# A minibinder against a y4mF family transcriptional regulator

The target is a y4mF family transcriptional regulator from Lachnospiraceae: MISTAKAIKKTREAQGMTQKELAERCGYTVTDIKEYELGEKEPKHINLMTIAGALGVTMYEMFERMEEIEEPENLNLDVIRNALSARKAIVETPLDKITVMAFEELIQYKETELTPNQINGMKKRQEKIDLMAIEYDNICEKYDKLYGKEQM

The starting binder is: SEEKIALYRGQIEGLKLFLKYYKRMGKIYQANLNALKERLASPDIGPKEKEKVKAKIETVKGDMRYLARLAKGVQEELEETQRKLAAALA

Predicted complex (target, then binder):
């Protein structure tokens, strides 16, 4: 979700600036800044550029804060697939392409997530491997005893 | 004056950045909406997830309407500033 009000407030607080200081730098009233940050007054985009300049940030930094991002409680396949679809829609740079590739790889790892039964099956296979390793060692020991004088 | 011309040109450049940003966001919201519609149509969707997906669709549609309003506002501001620049150059 896009929020100019939250972008102004979050950016001002990140810069450690009071509403009064921002108003003075913009040439606006403190009431104007309060109303912008509460969403009670919608600034024109020219006003947002003035505010960004007064905050000492680039327009790109302001854009980053205009998006409201809710952190999911967990990172499941549906969350990852939705993020992939959004990223594919806006691929422009080599970094964007790498990001899409990373999400595609992450989906593959998540699709191989093991159930408790699958984990138990892997543990049983490891136990068999361990037993085979012990048997191999026993065979090697018998071989050494049989030919020990040759191996001095 | 040269000061006003420089101001209007800077404003025009900034307004164009907002338009580019809103167009990029529009593609994202459309992609999210398409994915949600596909999930809603999936034969394996359960009743609880179906209601959650419907609610998310309405949220994305609301965000898209707001984005369209923001984009219209930027376009109007851009046209006004271009007129001011033209007047200052005459």
């Amino acid at each position: 979700m896009i929020s100019t009000a939250k972008a102004i407030k979050k950016t001002r607080e990140a810069q450690g600036m009071t509403q009064k200081e921002l108003a003075e730098r913009c040439g606006y009233t403190v009431t104007d800044i309060k109303e912008y940050e509460l969403g009670e007054k919608e600034p024109k985009h020219i006003n947002l550029m003035t505010i960004a300049g007064a905050l000492g940030v680039t327009m790109y930094e302001m854009f980053e804060r205009m998006e409201e991002i809710e952190e999911p409680e967990n990172l499941n396949l549906d969350v990852i697939r939705n993020a992939l679809s959004a990223r594919k829609a806006i691929v422009e740079t080599p970094l964007d392409k790498i990001t899409v590739m990373a999400f595609e790889e992450l989906i593959q790892y998540k699709e191989t997530e093991l159930t408790p039964n699958q984990i138990n099956g892997m543990k049983k296979r490891q136990e068999k491997i361990d037993l085979m390793a012990i048997e191999y060692d026993n065979i090697c020991e018998k071989y050494d005893k049989l030919y020990g004088k040759e191996q001095m | 004056s040269e000061e006003k011309i420089a101001l209007y040109r800077g404003q025009i450049e900034g307004l164009k950045l907002f338009l580019k940003y809103y167009k990029r966001m529009g593609k994202i919201y459309q992609a999210n909406l398409n994915a949600l519609k596909e999930r809603l149509a999936s034969p394996d969707i359960g009743p609880k997830e179906k209601e959650k997906v419907k609610a998310k669709i309405e949220t994305v549609k609301g965000d898209m309407r707001y984005l369209a309003r923001l984009a219209k506002g930027v376009q109007e501001e851009l046209e006004e500033t271009q007129r001011k620049l033209a007047a200052a150059l005459a």

All structures and binding changes here are computed predictions, not laboratory measurements.

## Contacts along both binder helices

The first trial is R24->A/E49->Q/Y66->S/E77->D, and its predicted binding falls far below that of the starting design, our incumbent. Originally, binder R24 forms a salt bridge with target E92, binder Y66 hydrogen-bonds to target E42, and binder E77 to the backbone of target H45 and I46. Binder E49 has no steady partner. The variant cannot be placed reliably, perhaps because the shorter side chains no longer reach.

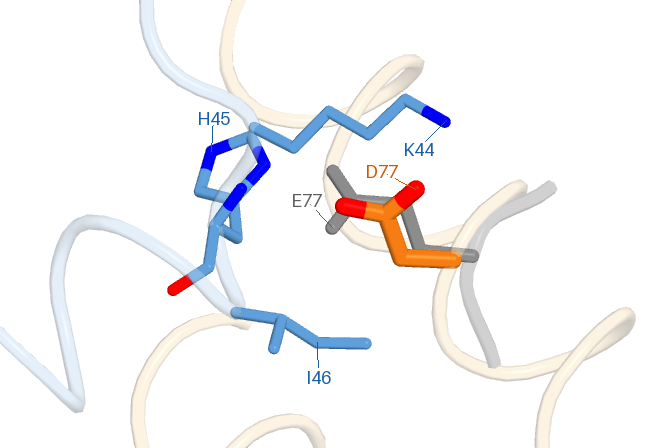
E77->D overlaid on the earlier pose, with the old side chain gray, the new one orange, and target K44, H45 and I46 blue. In every panel, a dashed line is a polar contact in that particular model; the text counts only contacts that most of the models share.

For Y21->K/I28->L/N32->D/A35->R, the modeled interface binds far worse. All four edits lie on the first helix, where binder Y21 rests against target F63 and binder I28 against target I90. No dependable arrangement emerges. Losing the aromatic ring may matter, but so may the added charges.

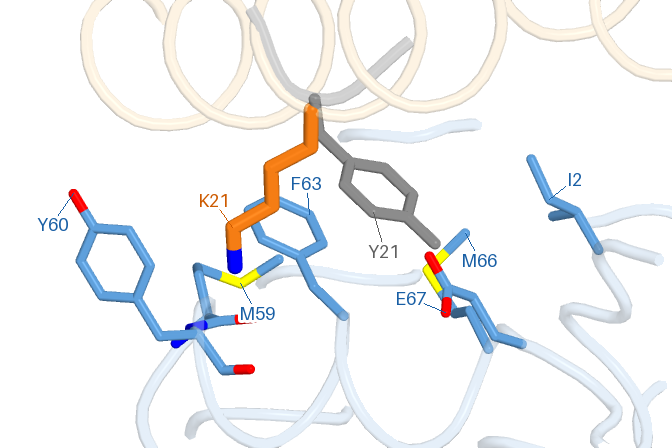
Y21->K overlaid on the earlier pose, near target I2, F63 and E67.

The next trial models G73->S, which appears to enhance binding and becomes the incumbent. Serine, like glycine, only grazes target H45, while binder Y21 gains contact with target I2. The local contacts do not explain the gain, though replacing flexible glycine might steady the second helix.

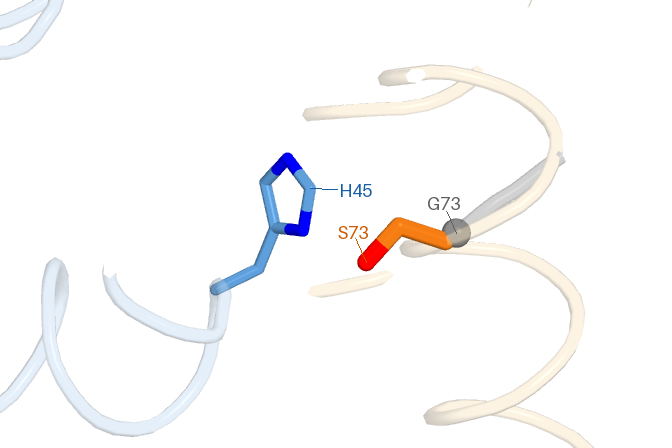
G73->S beside target H45.

## The hydrophobic surface around target F63

The F18->L variant is expected to lose much of the incumbent's affinity. Binder F18 nestles among target H45, L48, M59, F63 and M66, and with leucine the binder has no clear placement. Leucine is also hydrophobic, so the ring's size and flat shape probably matter.

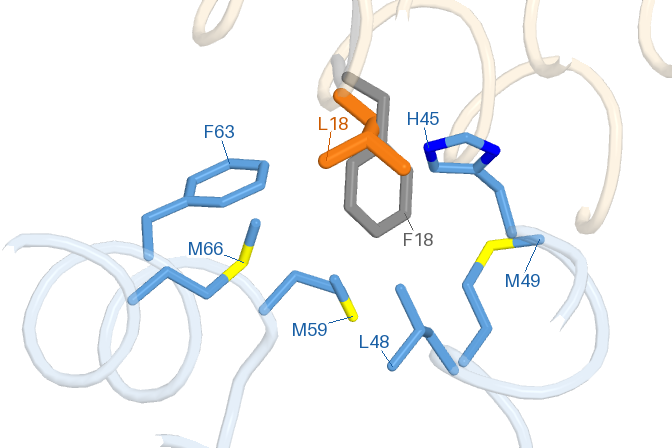
F18->L overlaid on the earlier pose, among target H45, L48, M59 and F63.

In the prediction, L17->D/Y21->E/R24->Q seems to bind far less strongly than the incumbent. Binder L17 and Y21 both cover target F63, and binder R24 lies against target I90. The variant's position is unresolved, plausibly because carboxylates are costly to bury and binder E21 would approach the like-charged target E67.

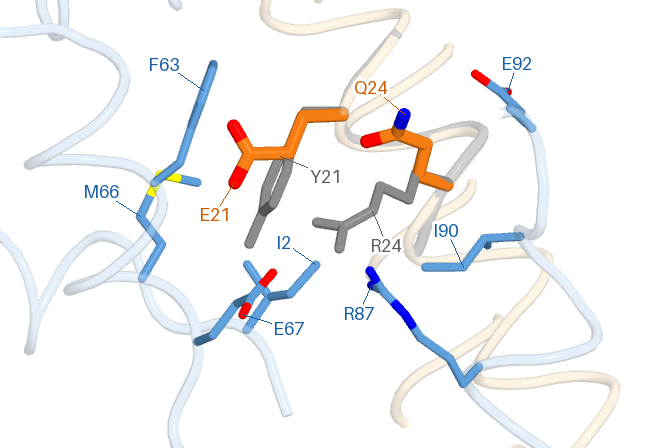
Y21->E/R24->Q overlaid on the earlier pose, near target F63, E67, R87 and I90.

With Y21->W/Y22->N/K27->M/V74->T, computed binding greatly underperforms the incumbent's. Before the edits, binder Y22 hydrogen-bonds to target H45, which binder V74 also touches, and binder K27 leans on target I90. The new contacts are uncertain. Disturbing the histidine's surroundings is one possible cause, but no single edit can be blamed.

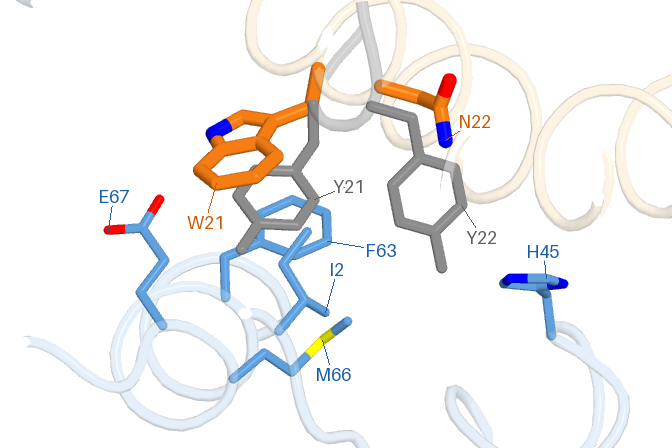
Y21->W/Y22->N overlaid on the earlier pose, near target H45, F63 and E67.

For Y21->S/N32->P/L70->E/E77->H, the interface is predicted to bind far worse, with no settled geometry. Serine can hardly span target I2, F63 and E67 as binder Y21 does. Proline may also distort the first helix, and histidine may not reproduce binder E77's hydrogen bonds to the target backbone.

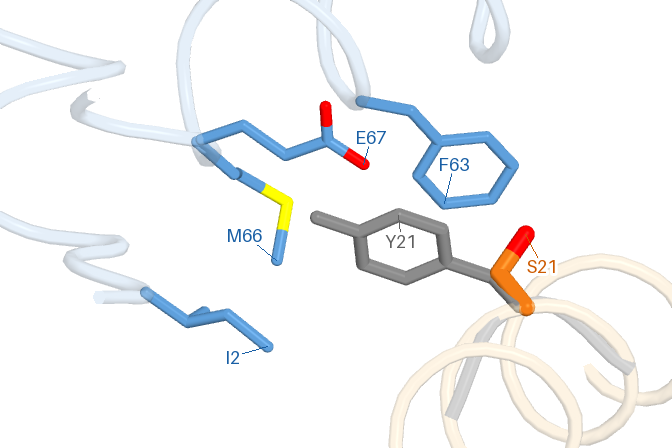
Y21->S overlaid on the earlier pose, near target I2, F63, M66 and E67.

Modeled next is L17->E/Y21->H/Y66->L, which appears to impair binding severely. The binder shifts: its E17 finds no steady partner, its H21 keeps target F63 but loses I2 and E67, and its L66 touches target I2 instead of E42. Binder Y29 also loses hydrogen bonds to the backbone of target M1 and I2. Reduced packing and lost polar contacts probably both contribute.

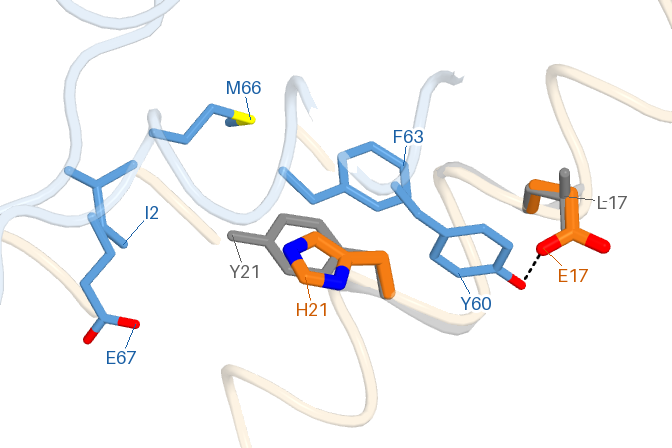
L17->E/Y21->H near target I2, Y60, F63 and E67.

The L17->M variant is expected to roughly keep the incumbent's affinity, and it is not carried forward. Methionine reaches target M59 and Y60 as well as F63. Binder Y22 gains target M66, while binder Y21 loses target I2. Broader contact evidently need not improve a design.

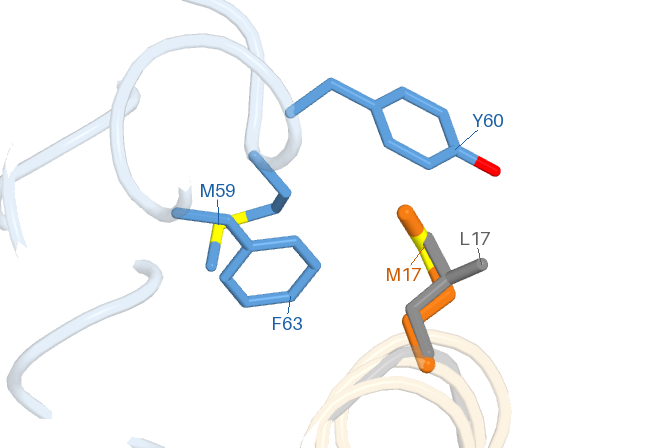
L17->M beside target M59, Y60 and F63.

## Target H45 and the adjoining pocket

As modeled, F18->S/I28->T/S73->T/V74->L seems to bind far more weakly than the incumbent. No reliable complex is obtained. Serine would probably leave binder F18's pocket unfilled, though the edits also alter binder V74, against target H45, and binder I28, against target A86 and I90.

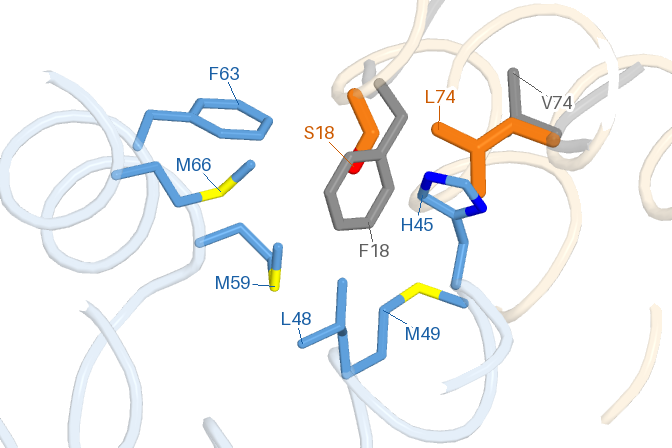
F18->S/V74->L overlaid on the earlier pose, near target H45, L48, M59 and F63.

The F18->R variant's predicted binding falls far short of the incumbent's. Where this binder would sit is unclear. Arginine brings a charge to the mostly nonpolar pocket lined by target L48, M59 and F63, which likely cannot compensate for stripping away its water.

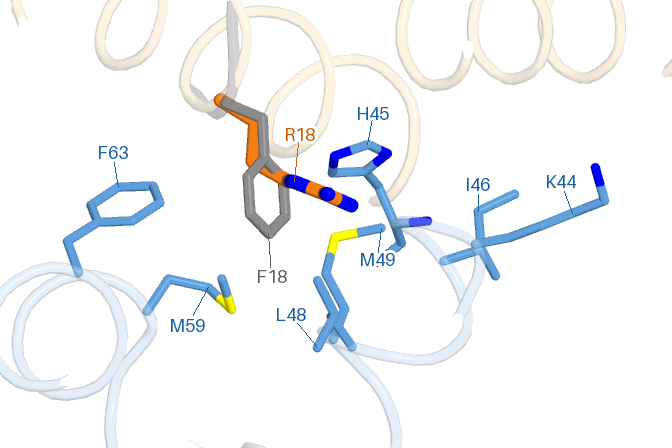
F18->R overlaid on the earlier pose, near target H45, L48, M49 and F63.

For A31->G/Y66->F/S73->G/V74->A, the computed interface binds much worse. Lacking the hydroxyl, binder F66 gives up target E42 and lies against I2, while binder A74 still touches target H45. Binder Y21 loses its packing against target I2 and E67. The two glycines, one undoing the earlier G73->S, may also loosen the helices.

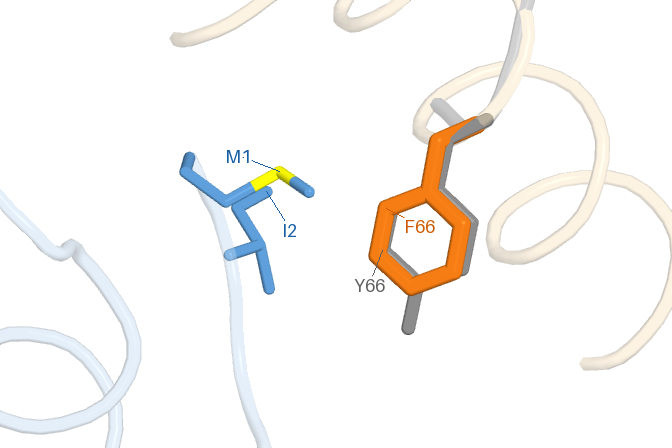
Y66->F near target M1 and I2, with the old binder overlaid on the new pose.

## From target I2 and E67 to the polar edges

This trial models L17->Y/Y21->I/R24->V/V74->N, which appears to weaken binding greatly. The variant's contacts cannot be assigned. Isoleucine cannot make binder Y21's hydrogen bond to target E67, and asparagine puts a polar group where binder V74 meets target H45. Beta-branched isoleucine and valine may also suit the first helix poorly.

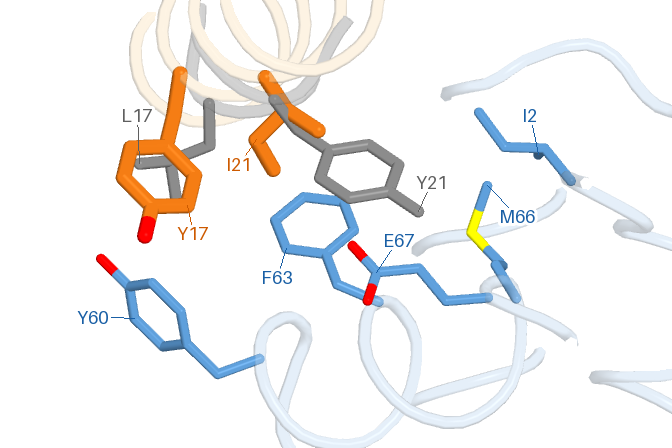
L17->Y/Y21->I overlaid on the earlier pose, near target Y60, F63 and E67.

The Y21->W/Y66->K/L67->A variant is predicted to gain affinity and becomes the incumbent. Binder W21 keeps target I2, F63 and E67, and its larger ring adds M66. Binder K66 hydrogen-bonds to the backbone of target I2, while binder R69 takes over target E42 with a salt bridge. Binder position 67 only brushes target I2, before and after. Credit cannot be divided, but tryptophan's presence here suggests that its earlier setback depended on the accompanying edits.

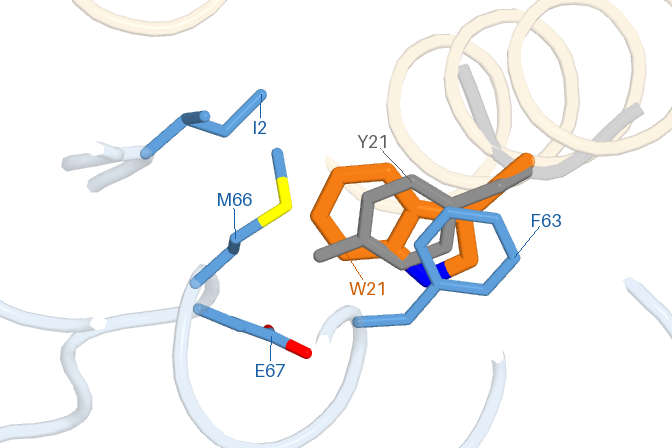
Y21->W among target I2, F63, M66 and E67.

In the prediction, K20->A/K27->R/L70->D/V74->A seems to bind more strongly than the incumbent, and all four edits are kept. Where binder K27 only skimmed the surface, R27 hydrogen-bonds to the backbone of target A89, lies against I90 and forms a salt bridge with E92. Binder A20 has no steady contact, and binder A74 retains target H45. Binder D70 gives up target I2 and sits near the like-charged E42, which now pairs with binder K66 instead of R69. Binder W21 gains a hydrogen bond to target E67. The new polar contacts plausibly outweigh the repulsion and lost packing.

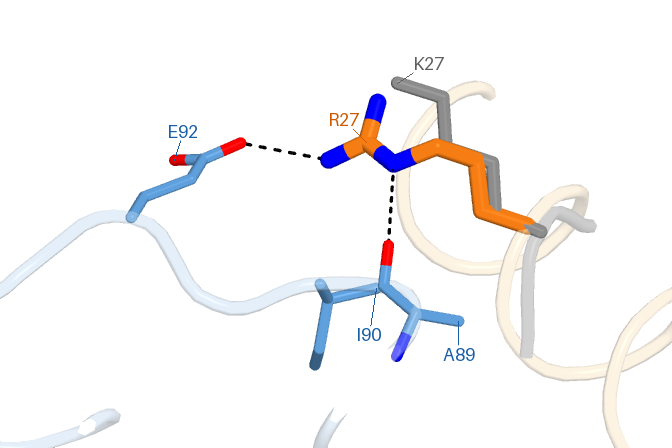
K27->R beside target A89, I90 and E92.

With F18->M/E49->Q/A74->K, modeled binding badly underperforms the incumbent's, and no trustworthy placement results. Neutralizing binder E49 should ease repulsion from target D78. However, flexible methionine may fill binder F18's pocket poorly, and lysine may crowd target H45.

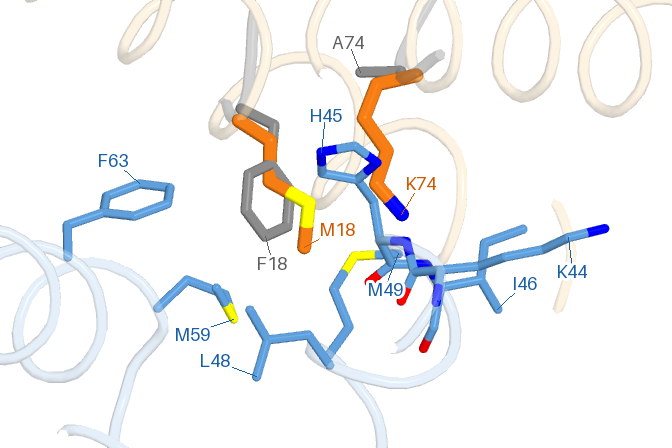
F18->M/A74->K overlaid on the earlier pose, near target K44, H45, M49 and F63.

## What the target asks of a binder

The best design carries K20->A/Y21->W/K27->R/Y66->K/L67->A/L70->D/G73->S/V74->A. Its interface is modeled with confidence, and it is predicted to bind far better than the start.

Its sequence is: SEEKIALYRGQIEGLKLFLAWYKRMGRIYQANLNALKERLASPDIGPKEKEKVKAKIETVKGDMRKAARDAKSAQEELEETQRKLAAALA

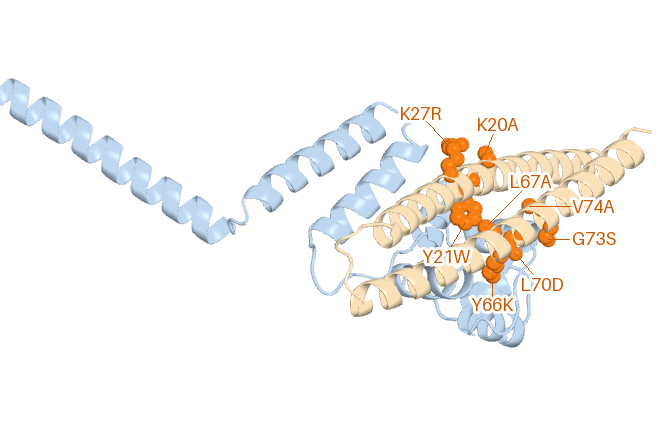
The final complex, with the target pale blue, the binder pale orange and side chains that differ from the start as orange spheres.

The predictions favor an aromatic center on the binder's first helix: phenylalanine at 18 among target H45, L48, M49, M59 and F63, and tryptophan or tyrosine at 21 across target I2, F63 and E67. Beside them, binder position 17 accepts leucine or methionine. Around target H45, the best design retains the hydrogen-bonding binder Y22 and E77, with serine at 73 and a small nonpolar side chain at 74.

At the edges, the predictions favor a hydrogen-bond donor or positive charge for target E42, and arginine at binder 27 for target A89 and E92, though both lessons come from combined edits. They most clearly disfavor replacing binder F18. With less certainty, they also argue against acids at binder 17, small or charged residues at 21, and glycine or proline added to the helices.